# Designing a minibinder for a cyanobacterial glycosyltransferase

The target was a glycosyltransferase from Cyanobacteriota.

Target sequence: MAKLTVSTSFSSAYRLAVLVPCRNEALTITQVVTDFRQQLPNAAIYVYDNCSTDDTATVAQQAGAIVRYEKQPGKGNVIRRMFADIEADIYILVDGDNTYEAEAVGRLIDRLINEQLDMVVGAGDRRLRTRRPTVLATAVVTNY

Starting binder: EKFSDDEDKDIDKRYRDTVFKNGEDFEDKIQVEFDGDDDDEDKEDLEEILEAIREYLEYRRNNDKEGKSPRDLFIDFIVELYEKGDDITVIFR

A model of the two together, with the target as the first chain:
């Protein structure tokens, strides 16, 4: 007998890791962390500070993120560090200045699980008409 | 399926029907599907994402025999996608 709640459908069955590469995002990172915690209350939220010169790491930690560091500048170096450091069942990679993609994340995770996908890519149309982001593409990588 | 047969001549939502079918190799395990409404579809961003995926599949095919692990090839892809795109959320397992 299954007792369904929103948080039980995937958060108790899967270790979720939100991975946030950041450089000089002190103005937005609190909102990003807060929004993803609201959408994914059981996820571990990792903020990777990549050579910030502002208060990014401090405010991210105050918002409840697990803060780590990559000393080699460059988003690719941060992402490779994240993959080396973090073990989870489902990884959610988002930018540290993405202040509105969080509300779609639950739907994207549901799609990954229910359609047995390996990967989903969510992208917003920010340049043409950007009231809010939407999913433009879903990339699927199936079973290894 | 959804409302894919709008009579609009602007690209008949073909991107919503484009799927790379899975297979036995890692290259065949990436499918691209769309799940947005008609007003929010951005052909330019979509084409950039699709091109990045195609380039990754070709790169992987060419370098699989060079001894790179499937994980390393996937990481290269994620980096490439993130450097080309803006405001991209990637969810994977």
């Amino acid at each position: 007998m299954a007792k369904l709640t929103v948080s039980t459908s995937f958060s108790s069955a899967y270790r979720l890791a939100v991975l946030v590469p950041c450089r000089n995002e002190a103005l937005t990172i609190t909102q990003v962390v807060t929004d993803f915690r609201q959408q994914l209350p059981n996820a571990a939220i990792y903020v990777y500070d990549n050579c910030s010169t502002d208060d990014t790491a401090t405010v991210a930690q105050q918002a409840g993120a697990i803060v780590r560091y990559e000393k080699q500048p460059g988003k690719g170096n941060v992402i490779r560090r994240m993959f080396a450091d973090i073990e989870a069942d489902i990884y959610i990679l988002v930018d540290g200045d993405n202040t509105y993609e969080a509300e779609a994340v639950g739907r994207l995770i549901d799609r990954l699980i229910n359609e047995q996908l390996d990967m989903v890519v969510g992208a917003g149309d920010r340049r043409l008409r950007t009231r809010r982001p939407t999913v433009l593409a879903t990339a699927v990588v199936t079973n290894y | 399926e959804k409302f894919s047969d709008d009579e609009d001549k602007d690209i008949d939502k073909r991107y919503r029907d484009t799927v790379f079918k899975n297979g036995e190799d890692f290259e065949d395990k990436i499918q691209v599907e769309f799940d947005g409404d008609d007003d929010d579809e951005d052909k330019e961003d979509l084409e950039e994402i699709l091109e990045a995926i195609r380039e990754y599949l070709e790169y992987r095919r060419n370098n699989d025999k060079e001894g790179k692990s499937p994980r390393d090839l996937f990481i290269d892809f994620i980096v490439e996608l993130y450097e080309k795109g803006d405001d991209i959320t990637v969810i994977f397992r």

All structures and binding effects here were predicted from computer models of the interface, and none was measured.

## The loops and a strand edge

The first variant changed binder Asp40, a loop residue without lasting target contact, to Glu. The predicted binding call was no real change, so the starting design remained the incumbent, the best so far. Glu40 also stayed clear of the target.

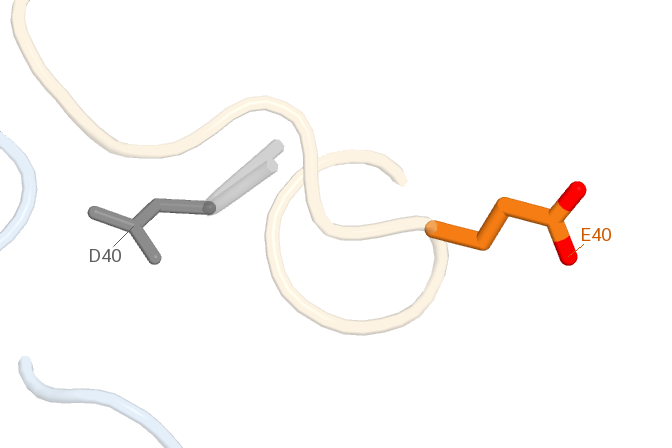
Asp40 to Glu, with the old side chain gray and the new one orange; target residues, blue in close-ups, are too distant to appear. The close-ups each come from a single predicted structure, whose polar contacts are dashed; only those that persist from model to model count as bonds in the text.

Binder Lys29, in a loop touching target Val141, was changed to Arg. In the modelled complex, this variant bound about as favorably as the incumbent and was not retained. The binder shifted, leaving Arg29 grazing target Leu117 through Met119, which suggested that the Val141 contact mattered little.

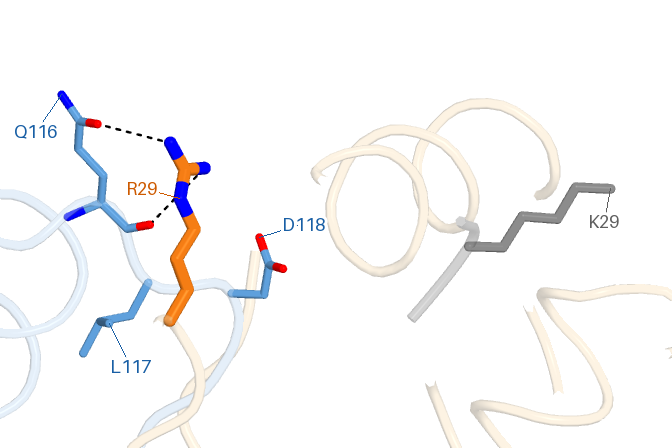
Lys29 to Arg, with target Gln116, Leu117 and Asp118.

Ile88 to Phe altered a second-strand binder residue that only brushed target Leu93, Val94 and Val121 through Ala123. Predicted affinity was about the same, and the incumbent stood. The ring rested against target Val121 and Ala123, but binder Leu81 left Val121, perhaps offsetting that contact.

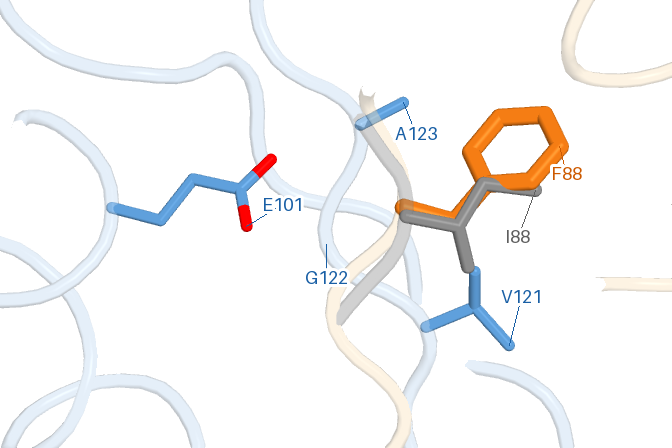
Ile88 to Phe, with target Val121, Gly122 and Ala123.

## The C-terminal strand, third helix and surroundings

One variant combined Asp37 to Glu, Asp39 to Tyr, Ile53 to Met and Phe92 to Lys. The binder's loop aspartates had no stable contacts, and helical Ile53 skimmed target Ala139. Phe92 lay against target Phe83, Tyr91 and Met119, pairing its backbone with Tyr91. The computed call was a loss, and the variant was dropped. No reliable complex emerged. Placing a charge in that hydrophobic patch was a plausible cause, though it was not tested alone.

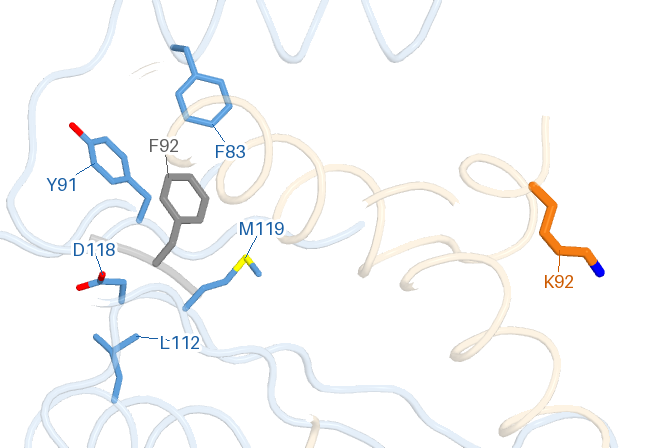
Phe92 to Lys, with target Phe83, Tyr91 and Met119.

Next came Asn22 to Thr, Ile30 to Val, Phe34 to Leu and Arg93 to Trp. Binder Asn22 was free in a loop; on the first strand, Ile30 touched target Ala139 and Val140, and Phe34 grazed Leu136. Terminal Arg93 contacted target Ile90 and Leu112 and hydrogen-bonded to the backbone at Leu112, Leu117 and Asp118. The variant was predicted to bind less favorably than the incumbent and was discarded. Its placement was uncertain, possibly because Trp could not reproduce arginine's hydrogen bonds, though the other substitutions may have contributed.

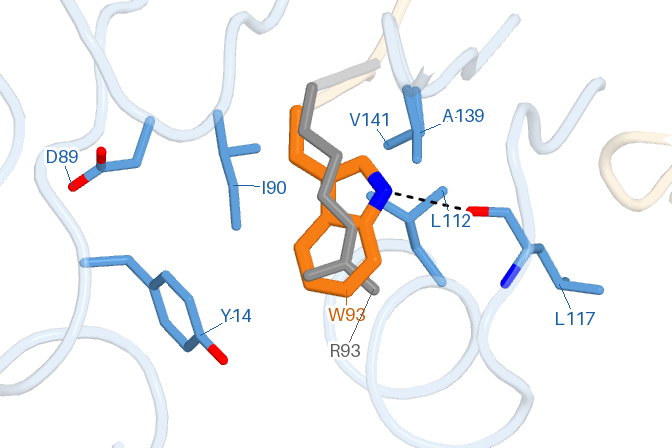
Arg93 to Trp, with target Ile90, Leu112 and Leu117.

Asp76 to Thr replaced a residue of the binder's third helix that formed a salt bridge with target Arg80. Predicted affinity fell, so Asp76 stayed. The models found no dependable arrangement. Short, neutral threonine cannot form a salt bridge, suggesting that this charge pair helped position the helix.

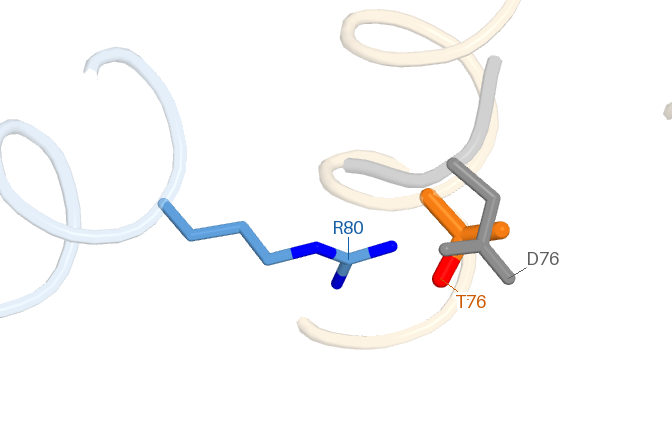
Asp76 to Thr, with target Arg80.

On the same helix, binder Phe74, touching target Met119, became Ile. The predicted call was essentially no change, and Phe74 was kept. The binder moved, but Ile74 still reached Met119, so a nonaromatic hydrophobic group apparently sufficed.

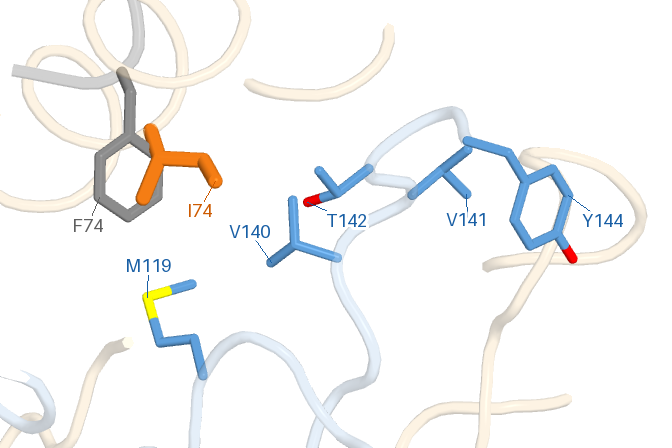
Phe74 to Ile, with target Met119, Val140 and Val141.

The noncontacting binder residue Asp40 was then changed to Gln. Modelled binding roughly matched the incumbent's, and the substitution was set aside. Gln40 made no lasting contact either, suggesting that charge mattered little here.

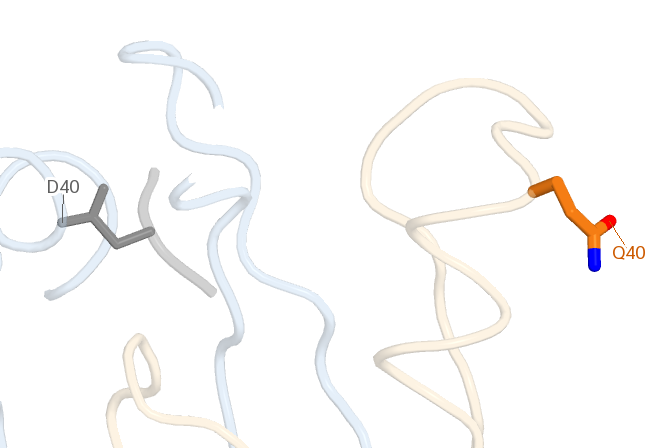
Asp40 to Gln, with no target residue near enough to draw.

Its loop neighbor Glu41, which brushed target Asp125, became Ser. Predicted affinity held about level, leaving the incumbent in place. Ser41 lost that faint contact, which had probably contributed little either way.

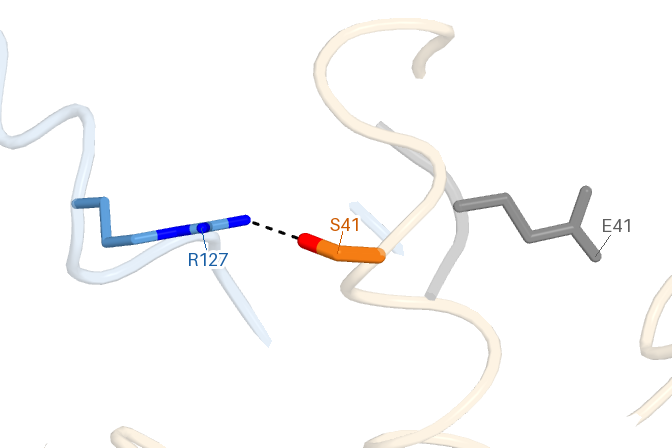
Glu41 to Ser, with target Arg127.

Arg93 to Glu altered only the binder's last residue, which touched target Ile90 and Leu112 and bonded to nearby backbone. The computed call was a loss, and Arg93 stayed. No trustworthy complex formed. Arginine can donate hydrogen bonds to backbone carbonyls, whereas a carboxylate cannot, a likely reason for the difference.

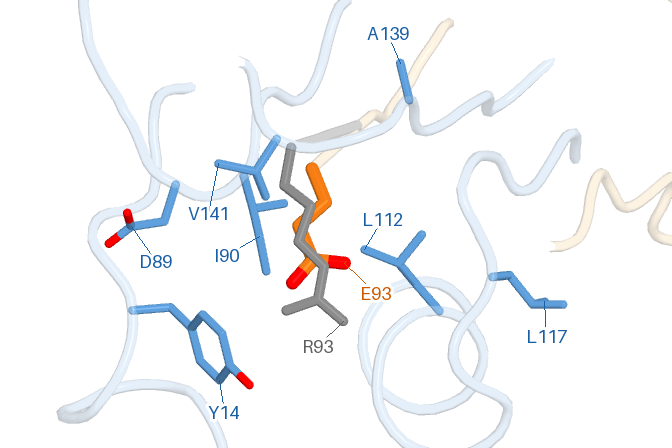
Arg93 to Glu, with target Asp89, Ile90, Leu112 and Leu117.

Binder Phe34, at the fringe of target Leu136, was changed to Lys. The variant was predicted to bind about as well as the incumbent and was not adopted. Lys34 only skimmed target Thr134 and Val135, so the position seemed peripheral in this arrangement.

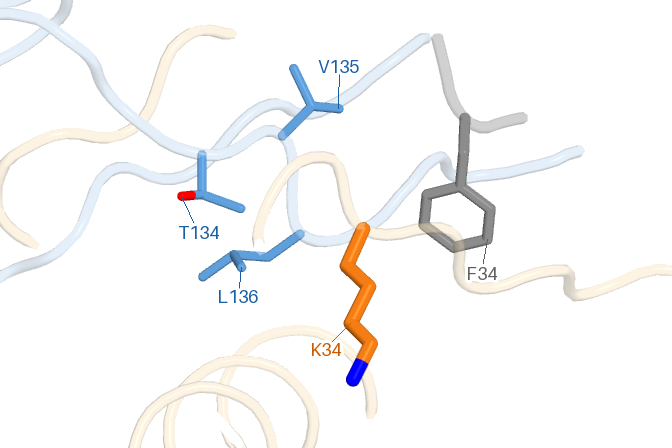
Phe34 to Lys, with target Thr134, Val135 and Leu136.

Another variant joined Asn22 to Glu, Asp39 to Glu, Tyr82 to Glu and Arg93 to Ile. The first two were loop positions without steady contacts. Binder Tyr82, on the third helix, touched target Lys75, Ile79 and Leu93 through Asp95, hydrogen-bonding to that last stretch's backbone, while Arg93 held its contacts around target Leu112. Predicted affinity was lower, and the variant was dropped. The complex could not be modelled reliably. Burying a charge at position 82 or losing arginine's hydrogen bonds could each have been responsible.

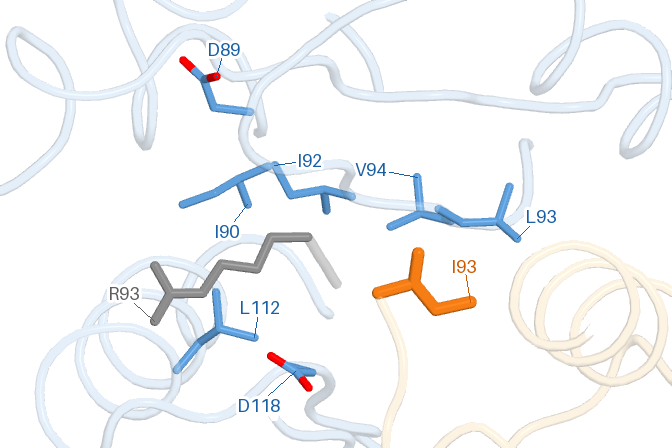
Arg93 to Ile, with target Ile90, Leu112 and Asp118.

## The two strands and the helical face

Lys29 to Arg, Ile30 to Phe, Val79 to Ile and Thr89 to Val came together. Binder Lys29 and Ile30 had touched target Ala139 through Val141, and helical Val79 had met target Gly76 and Ile79. Thr89, on the second strand, had touched target Val94 and paired with the Gly122 backbone. The predicted call was a gain, and this variant became the incumbent.

Binder Arg29 and Phe30 made no persistent contacts, but binder Ile79 additionally reached target Arg80, and Val89 added contact with target Tyr100 and Gly122. Binder Asp87 also gained a hydrogen bond to target Thr99 and moved away from the like-charged Asp95. Fuller hydrophobic packing may have helped, although no single substitution could be credited.

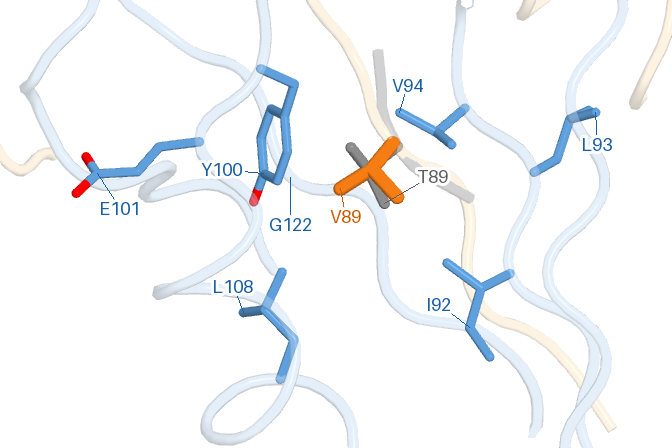
Thr89 to Val, with target Val94, Tyr100 and Gly122.

Glu33 to Ala changed a first-strand binder residue that formed a salt bridge with target Arg111. In the modelled complex, the variant bound far more favorably and became the incumbent. The binder repositioned: Ala33 made backbone hydrogen bonds with target Met119 and Val121, Gln31 paired with target Asp118, and Phe30 lay against that same residue. The small side chain probably let the strand approach closely enough to pair, outweighing the lost salt bridge.

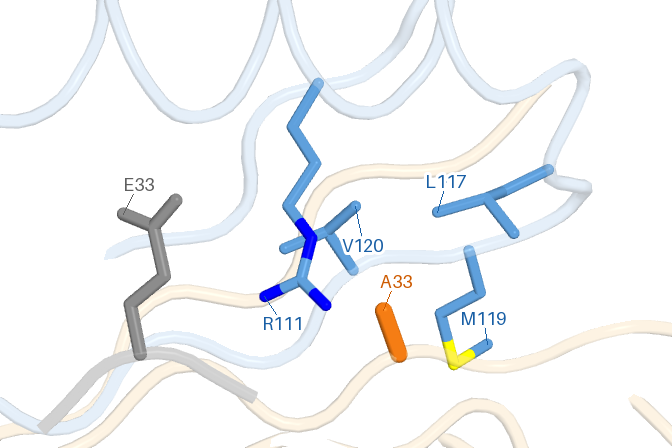
Glu33 to Ala, with target Arg111, Met119 and Val120.

Binder Phe74, now touching target Phe83 and Met119, was changed to Leu. Predicted affinity was about the same, and the incumbent stood. The binder shifted and Leu74 only grazed Met119, suggesting that close packing here was dispensable.

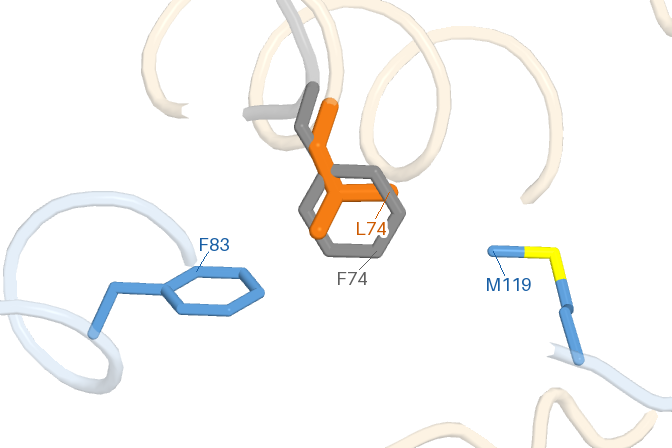
Phe74 to Leu, with target Phe83 and Met119.

The next variant carried Gln31 to Val, Asp35 to Arg, Tyr82 to Phe and Phe92 to Met. Binder Gln31 had touched target Leu117 and paired with Asp118 and Met119. Binder Asp35 had formed salt bridges with target Arg107 and Arg111 and paired with Val121 and Ala123. Binder Tyr82 had contacted target Pro21, Lys75, Ile79, Leu93 and Asp95, while Phe92 met target Phe83, Tyr91 and Met119. The computed call was a large loss, and the variant was discarded.

Phe82 and Met92 preserved their predecessors' contacts, but the first strand slipped. Val31 now paired with target Met119 and Val121, and Arg35 turned to target Glu101. Reversing the charge beside two target arginines may have disturbed the strand's register, though that substitution was not isolated.

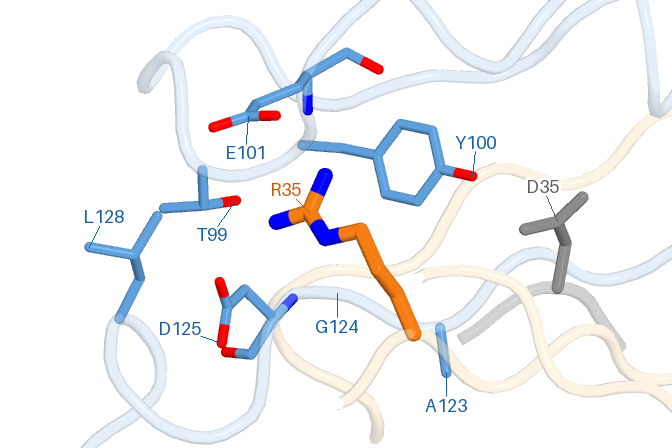
Asp35 to Arg, with target Glu101, Ala123 and Asp125.

Binder Tyr82 alone, still among target Pro21, Lys75, Ile79, Leu93 and Asp95, was changed to Met. Modelled binding was more favorable, making this variant the incumbent. Met82 nestled against target Ile79, Leu93 and Val94, and its backbone hydrogen-bonded to target Lys75. A flexible hydrophobic chain probably fitted this site better than a rigid ring.

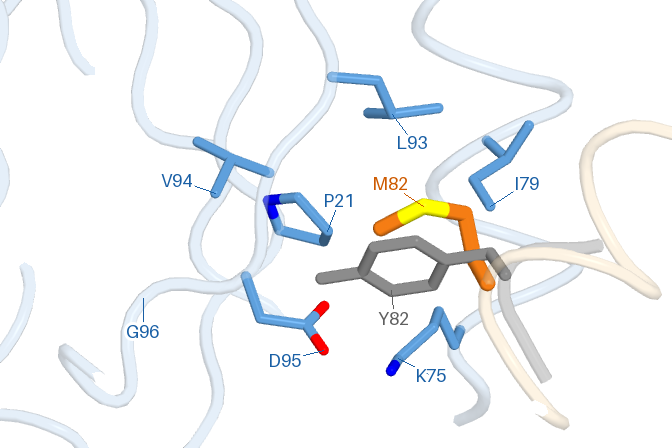
Tyr82 to Met, with target Lys75, Ile79, Leu93 and Val94.

Asp12 to Ile, Glu27 to Asp, Val32 to Leu and Val89 to Tyr were made together. Binder Asp12, in the first helix, and Glu27, in a loop, had no stable contacts. Val32 touched target Met119, while Val89 touched target Tyr100 and paired with Gly122. Predicted affinity was much lower, and the incumbent was kept.

Ile12 and Asp27 stayed off the target, and Tyr89 added target Val94 and Leu108. However, the binder shifted, Leu32 and Phe30 lost target Met119, and Gln31 lost its pairing with target Asp118. Extra bulk at position 32 or 89 may have displaced the first strand.

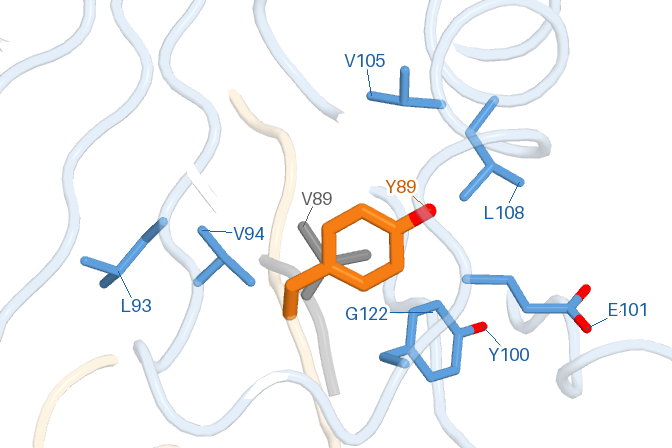
Val89 to Tyr, with target Val94, Tyr100 and Leu108.

## What the target wants from a binder

The best design carried Lys29 to Arg, Ile30 to Phe, Glu33 to Ala, Val79 to Ile, Tyr82 to Met and Thr89 to Val. It was predicted to bind far better than the start, with a confidently modelled interface.

Final binder: EKFSDDEDKDIDKRYRDTVFKNGEDFEDRFQVAFDGDDDDEDKEDLEEILEAIREYLEYRRNNDKEGKSPRDLFIDFIIELMEKGDDIVVIFR

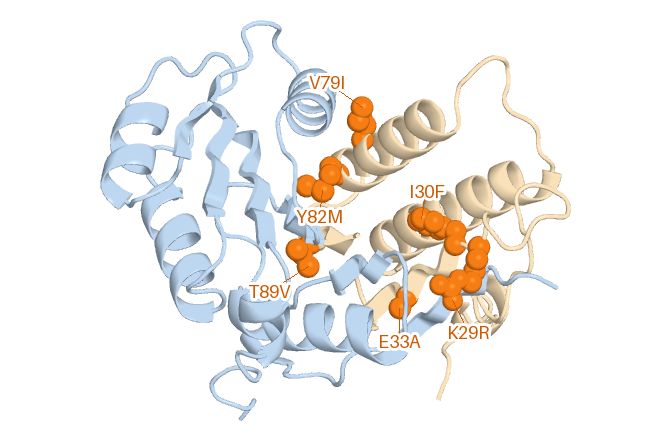
The final complex, with the target pale blue, the binder pale orange and the changed side chains as orange spheres.

The predictions favored backbone pairing by both binder strands: positions 31, 33 and 35 along target Asp118 through Ala123, and positions 89 to 93 with target Tyr91, Leu93, Asp118, Val120 and Gly122. Small Ala at binder position 33 gave the largest predicted gain.

Hydrophobic side chains filled in around this pairing. The favored design placed Ile79 and flexible Met82 against target Ile79, Val89 against target Tyr100, Ile91 against target Leu108 and Ile109, and Phe92 against target Phe83 and Met119. Among charged binder residues, single substitutions supported keeping Asp76, opposite target Arg80, and Arg93, beside target Leu112. Asp35, facing target Arg107 and Arg111, had less direct support. Binder positions 40, 41 and 74 tolerated the replacements tried.

The predictions argued against Glu at binder position 33 or 93 and against removing the charge at 76. More tentatively, since these came only in combinations, they disfavored charges at 82 or 92, a positive residue at 35, and added bulk at 32 or 89.